# A helical minibinder against NusB

NusB is a bacterial transcription antitermination factor. The site considered here was largely helical, with hydrophobic and aromatic side chains bordered by charged loops. A 71-residue minibinder addressed it through its first two helices.

Target sequence: MKYSRNKLQELTMLCIYQYLFYYNDQNRPSLVEIIKGVTDLEVSELDPFASKLIKITIENADSSVKTISGHLTDWKFDRLNLVEQAILLTSYSQFKYMEQPKQVVINVAIELAKKYCDDNSYKFINGVLDKCLV

Starting binder: QDYKQIMKAFKALKMVKKGRSLMQLGMRLLARGKTLKEIMKELKKQVKDNPEIKEEFKKELKEQGIDYDKY

Here is the predicted structure of the unmutated complex.
């Protein structure tokens, strides 16, 4: 199945969500299981942009959380809803590690937040990313 | 479609035996644009013949504010 660029970004966020969801479980799913479960594709079949984004987000998660946390005033990162965490981490990775333009990254993040998060979450996501994508 | 309710249904599956495979099925259906009703119908189909898992899923859904029998 062929996915559009915007759909790949949505599916990538859902993969990171599942990774975070099971992070502390003793028997957590492998990256291969996560990708197959969300996309119905093997890793080799997934668009290289999406597979790289997933891998880089996981590999740099600790550093990315540290940077993003520096721009949170009233909240700790791990207290955010997991979907918000997934959106922030994948958005930061696209800008920081994959040279995607800031406004493109923020626009996609806002669309995902409006779809998956509470009604006002997109304003929070926008504010955080505007500050940390430098 | 109510994506927030779908995410709550996924949260319920974490505590359910075989919940990982059910979540992966639900995630796949979500990725294909299926509604909450369509996803719940398919998930219920997977547990209908296992009373222990069915009651566990029903209990965990209730904790998330979702009525199993509504779907």
């Amino acid at each position: 199945m062929k996915y559009s660029r915007n759909k790949l970004q949505e599916l990538t966020m859902l993969c990171i969500y599942q990774y975070l969801f099971y992070y502390n479980d003793q028997n957590r799913p492998s990256l291969v299981e996560i990708i197959k479960g969300v996309t119905d594709l093997e890793v080799s079949e997934l668009d290289p942009f999406a597979s790289k984004l997933i891998k880089i987000t996981i590999e740099n998660a600790d550093s990315s959380v540290k940077t993003i946390s520096g721009h949170l005033t009233d909240w700790k990162f791990d207290r955010l809803n997991l979907v918000e965490q997934a959106i922030l981490l994948t958005s930061y990775s696209q800008f920081k590690y994959m040279e995607q333009p800031k406004q493109v990254v923020i626009n996609v993040a806002i669309e995902l937040a409006k779809k998956y998060c509470d009604d006002n979450s997109y304003k929070f996501i926008n504010g955080v990313l505007d500050k940390c994508l430098v | 479609q109510d994506y927030k309710q779908i995410m709550k249904a996924f949260k319920a599956l974490k505590m359910v035996k075989k919940g990982r495979s059910l979540m992966q099925l639900g995630m796949r259906l979500l990725a294909r644009g299926k509604t909450l009703k369509e996803i719940m119908k398919e998930l219920k189909k997977q547990v209908k013949d296992n009373p222990e898992i069915k009651e566990e899923f029903k209990k965990e859904l209730k904790e998330q504010g979702i009525d199993y029998d509504k779907y």

In the starting model, binder helix 1 placed Y3 against target K115 and Y116, M7 against target Y17, V83 and Y116, and K14 against target F21. Binder K4 formed a salt bridge with target D119. On helix 2, binder M23, M27 and L30 covered a patch comprising target L14, Y17, F21, Y22 and V38, with binder arginines reaching the acidic rim.

All structures and binding outcomes were computational estimates, and none was measured. Each mutant carried one binder substitution and was compared with the template, meaning the best design up to that point.

## M27->F

M27->F weakened the modelled interaction. This helix 2 methionine had rested on target Y17 and V38. Phenylalanine kept both and reached target Q18, while binder R28 gained a hydrogen bond between its backbone and that of target G37. Since contacts were added, the decline may reflect a poorer fit of the rigid ring where a flexible chain had been.

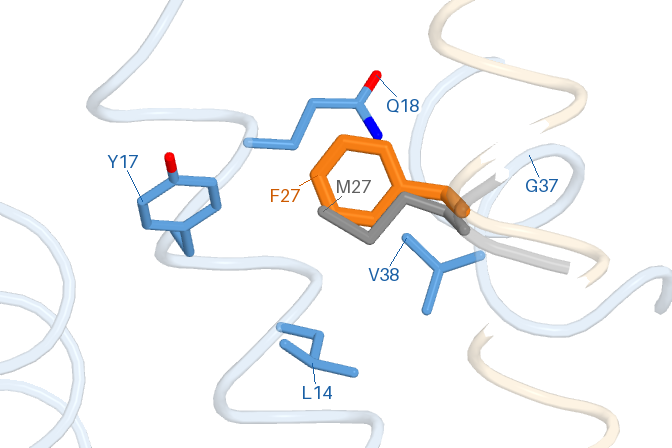
M27->F beside target L14, Y17, Q18, G37 and V38, with the old side chain gray, the new one orange and target residues blue. Only one of the repeated predictions is pictured each time, with dashes for its possible hydrogen bonds; the text counts only contacts that most of the models share.

## Y3->F

Y3->F left predicted affinity about the same. Without its hydroxyl, the helix 1 ring stayed on target Y116 but traded target K115 for V83. Among other small rearrangements, binder K4 gained a salt bridge with target D118 and binder M7 lost target Y116. Gains and losses may have balanced, and tyrosine was retained.

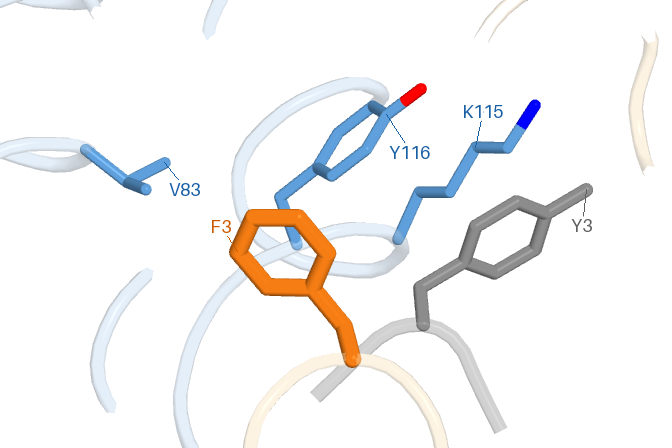
Y3->F with target V83, K115 and Y116.

## M23->L

With M23->L, computed binding was essentially unchanged. Leucine lay against target F21 and Y22 as methionine had, suggesting that either hydrophobic chain could cover these rings from helix 2. The template kept methionine.

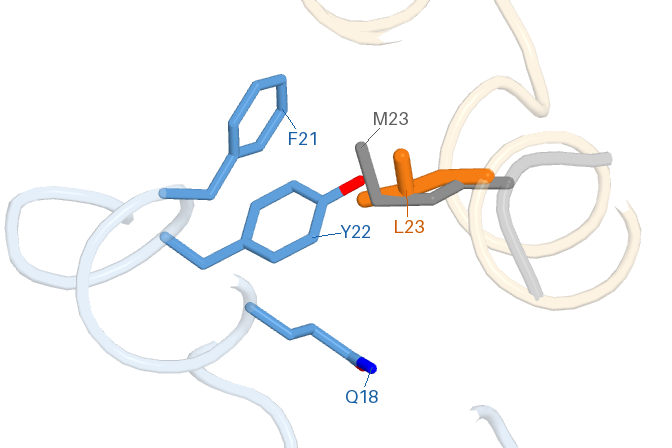
M23->L with target Q18, F21 and Y22.

## R28->S

R28->S had no appreciable effect on predicted affinity. The helix 2 arginine had leaned on target D40, whereas the short serine only grazed target G37, and binder A31 gained contact with target V38. The long side chain appeared dispensable here, although the substitution was not adopted.

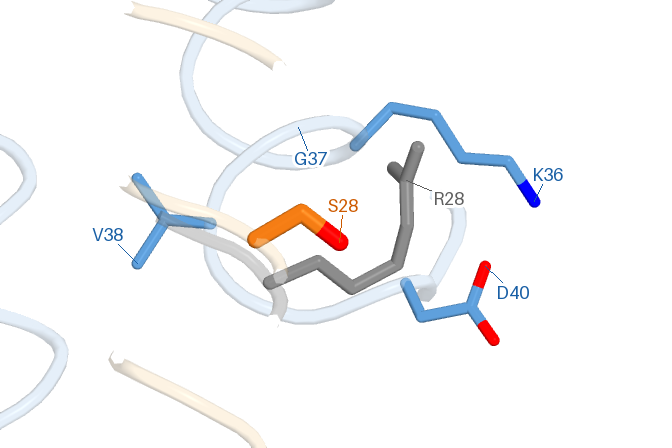
R28->S with target K36, G37, V38 and D40.

## K14->T

Computed binding went down with K14->T. From helix 1, lysine had lain along target F21, donated a hydrogen bond to its backbone and paired with target D25. Threonine has neither the reach nor the charge to do all this, a plausible reason for the loss. The mutant's placement was too uncertain to confirm it.

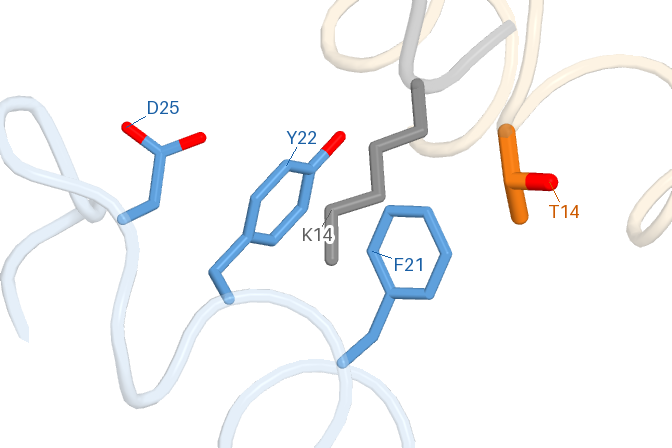
K14->T with target F21, Y22 and D25.

## K11->V

The modelled interaction held steady with K11->V. Both residues merely brushed target F21, so this helix 1 position seemed peripheral. Nearby contacts reshuffled without net benefit, and lysine stayed.

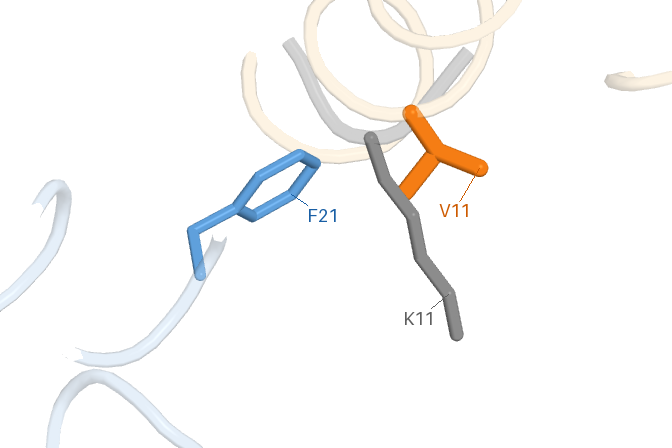
K11->V with target F21.

## R20->G

R20->G was expected to enhance affinity. The helix 2 arginine had touched target P29, hydrogen bonded to the backbone of target N27 and formed a salt bridge with target E33. Glycine gave these up and made a backbone hydrogen bond to target Y22.

Binder F10, A31 and R32 gained packing against target Y17, V38 and D40, respectively, while the binder lost its K14 salt bridge to target D25 and its A31 hydrogen bond to target K7. Removing the side chain may have let the helices settle more favorably. This mutant became the template.

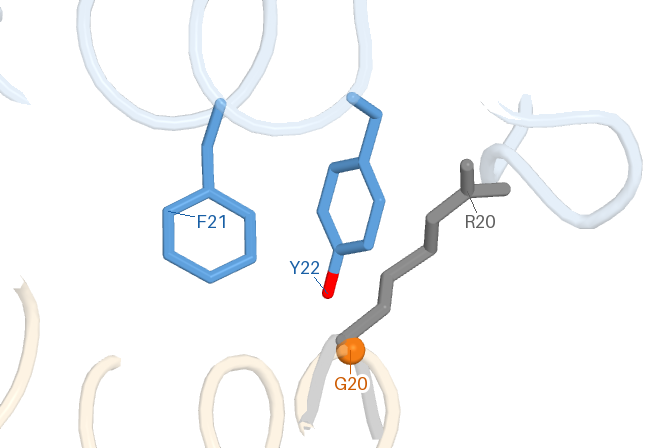
R20->G with target F21 and Y22, the old binder superimposed on the new pose.

## M27->F with glycine at position 20

On the new template, M27->F sharply reduced predicted affinity. Methionine now touched target L14 as well as Y17 and V38, while the phenylalanine mutant could not be placed reliably. A more closely surrounded position may have been even less able to accommodate a ring.

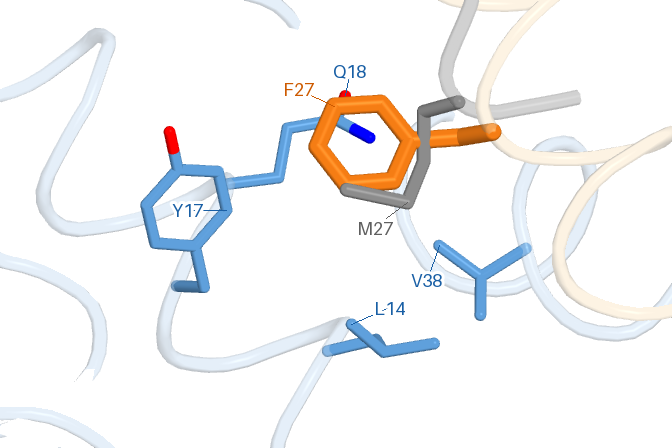
M27->F with target L14, Y17, Q18 and V38.

## Y3->F with glycine at position 20

Y3->F made the modelled interaction much weaker. Tyrosine had still rested on target K115 and Y116, and the mutant gave no dependable pose. The contacts did not explain why a previously neutral substitution was now costly, but tolerance evidently did not transfer between templates.

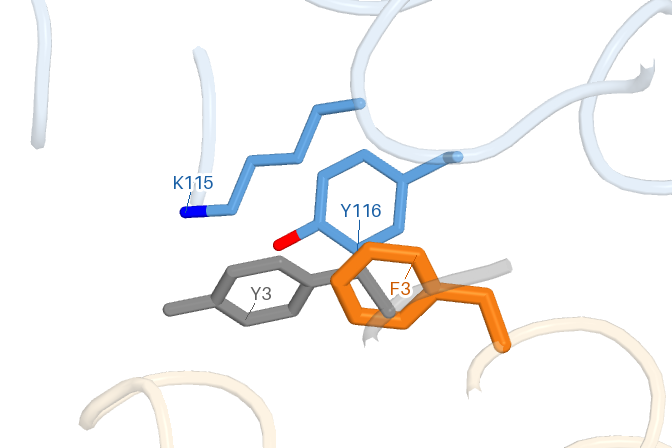
Y3->F with target K115 and Y116.

## F10->Y

Predicted affinity fell with F10->Y. The helix 1 phenylalanine had packed against target Y17, whereas tyrosine only skimmed target Y17 and F21. Binder M23 also lost contact with target Q18. The added hydroxyl may have been awkward to bury, drawing the ring away from its partner.

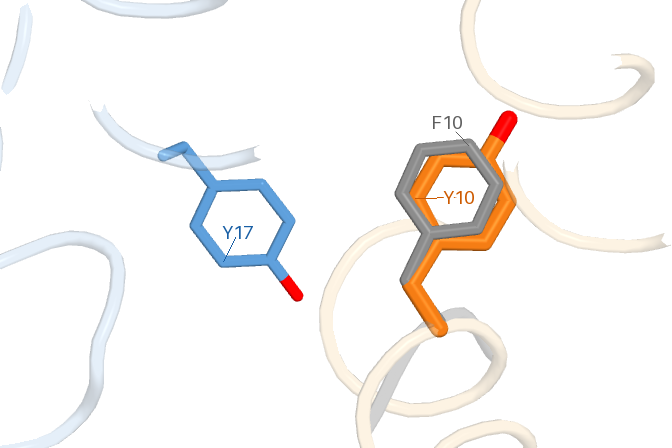
F10->Y with target Y17.

## L30->A

Computed binding went up with L30->A. Leucine had packed against target L14 from helix 2. With alanine, the binder shifted position and residue 30 formed a backbone hydrogen bond to target K115.

Binder G20 and Q24 gained hydrogen bonds to target Q18, and binder K4 gained packing on target D118. In exchange, binder F10, A31 and R32 lost their packing on target Y17, V38 and D40. The smaller side chain probably permitted a better seating of the whole helix. This mutant, carrying R20->G + L30->A, became the template.

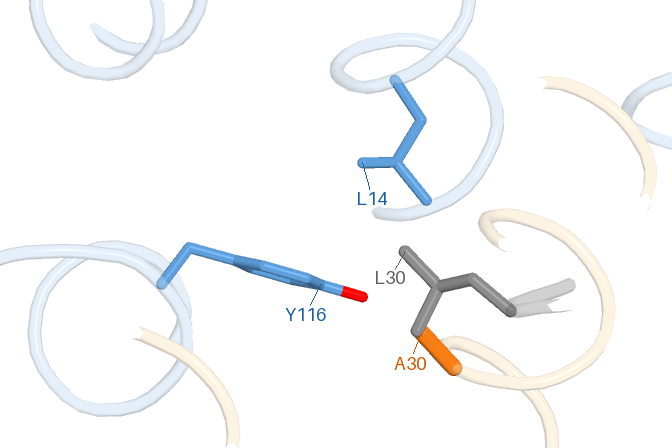
L30->A with target L14 and Y116.

## L13->M

L13->M was expected to reduce affinity greatly. Leucine, on helix 1, had made only glancing contact with target Y22, and the mutant's pose was unreliable. So slight a contact could not account for the loss. Leucine may instead have helped hold the binder's own helices together.

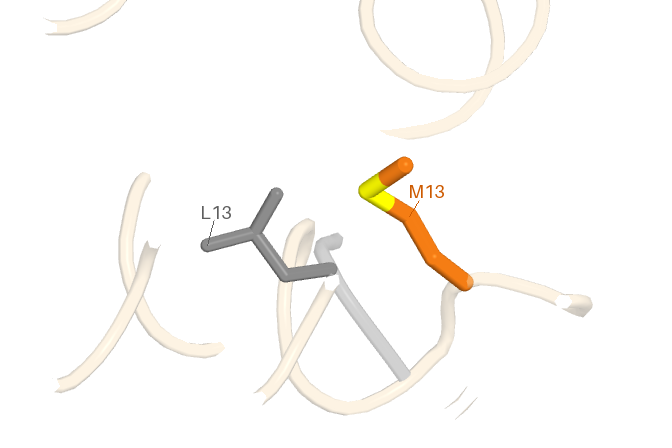
L13->M, with the mutant superimposed on the earlier pose and no target residue close enough to draw.

## L13->K

Predicted affinity also fell steeply with L13->K, and again no trustworthy pose emerged. Lysine put a charge in place of a leucine that scarcely reached target Y22. Because neutral methionine had also fared poorly, charge alone was an unlikely explanation, and leucine's branched shape may have mattered.

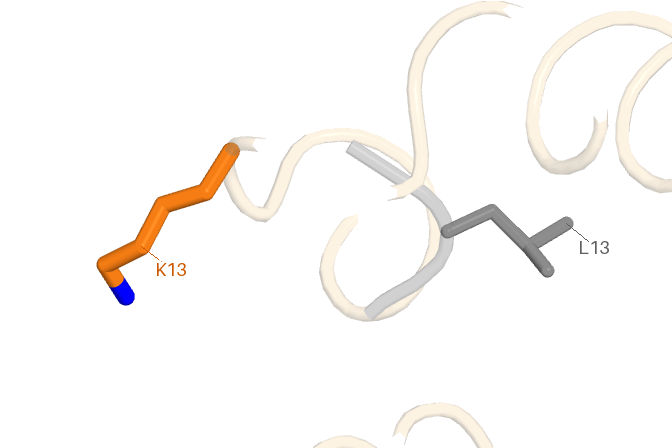
L13->K, with the mutant superimposed on the earlier pose and no target residue close enough to draw.

## M27->R

Computed binding dropped heavily with M27->R. Methionine had been nestled among target L14, Y17, Q18 and V38, and the mutant had no well-defined placement. Burying a large charged group in this mostly nonpolar patch would be costly. Together with the phenylalanine results, this suggested a preference for a slender, uncharged chain.

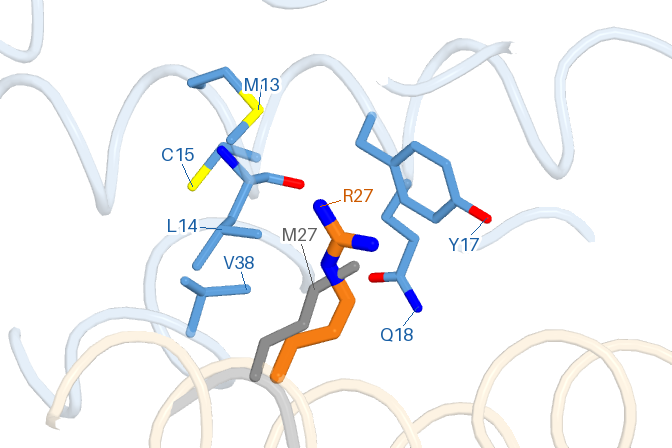
M27->R, superimposed on the earlier pose, with target M13, L14, C15, Y17, Q18 and V38.

## G20->R

G20->R strengthened the modelled interaction. Arginine kept glycine's backbone hydrogen bonds to target Q18 and Y22 and added packing against target Y22, P29 and E33. It also restored the hydrogen bond to the target N27 backbone and the salt bridge with target E33. Binder K14 paired with target D25 again, although binder M27 lost target Q18.

Removing this same arginine had helped while position 30 was leucine. With alanine there, the shifted helix apparently could make the backbone bonds and the side-chain contacts together. This mutant became the template.

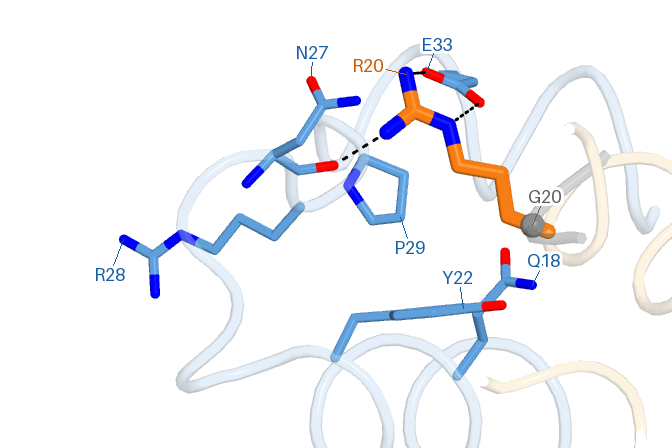
G20->R with target Q18, Y22, N27, R28, P29 and E33.

## R20->K

R20->K left computed binding roughly level. Lysine preserved the backbone hydrogen bonds and the packing on target Y22 and P29, but lost the links to target N27 and E33. Those polar links therefore seemed less important than a long chain covering the ring and proline. Arginine was retained.

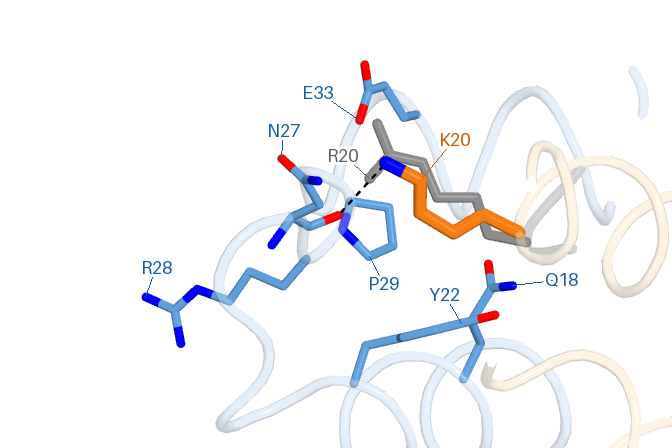
R20->K with target Q18, Y22, N27, R28, P29 and E33.

## The resulting design

The best design was the G20->R mutant. Because position 20 had returned to arginine, it differed from the start only by L30->A. Its predicted affinity was far higher, and its interface was modelled with confidence.

Final binder: QDYKQIMKAFKALKMVKKGRSLMQLGMRLAARGKTLKEIMKELKKQVKDNPEIKEEFKKELKEQGIDYDKY

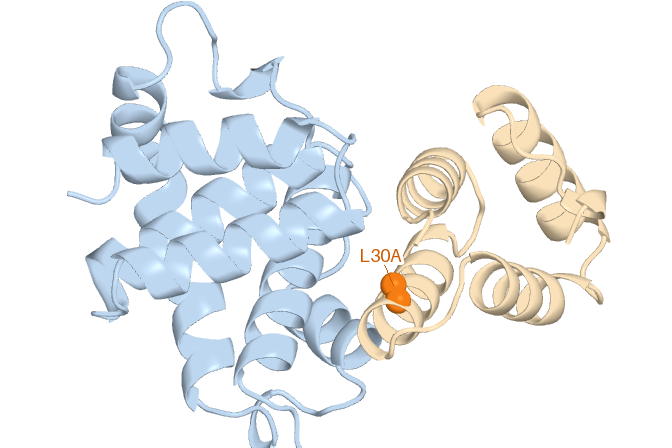
The whole final complex, with the target pale blue, the binder pale orange and the side chain that differs from the start as orange spheres.

## What NusB asked of a binder

The predictions favored a hydrophobic center, with binder M7, M23 and M27 gathered around target Y17. Position 27 preferred methionine to an aromatic or charged residue, while position 23 accepted leucine on the starting template. A small residue at binder position 30 was favored, apparently letting helix 2 form hydrogen bonds with target K115 and Q18.

At the edges, the models favored tyrosine at binder position 3 against target K115 and Y116, and lysine at 14 for target F21 and D25. Once alanine occupied position 30, arginine or lysine at 20 suited target Y22 and P29. Binder positions 11 and 28 were permissive where tested.

The predictions argued against shortening binder K14, adding a hydroxyl to F10, or replacing L13 with methionine or lysine. They also argued against assuming that a substitution would behave alike on every template, as positions 3 and 20 showed.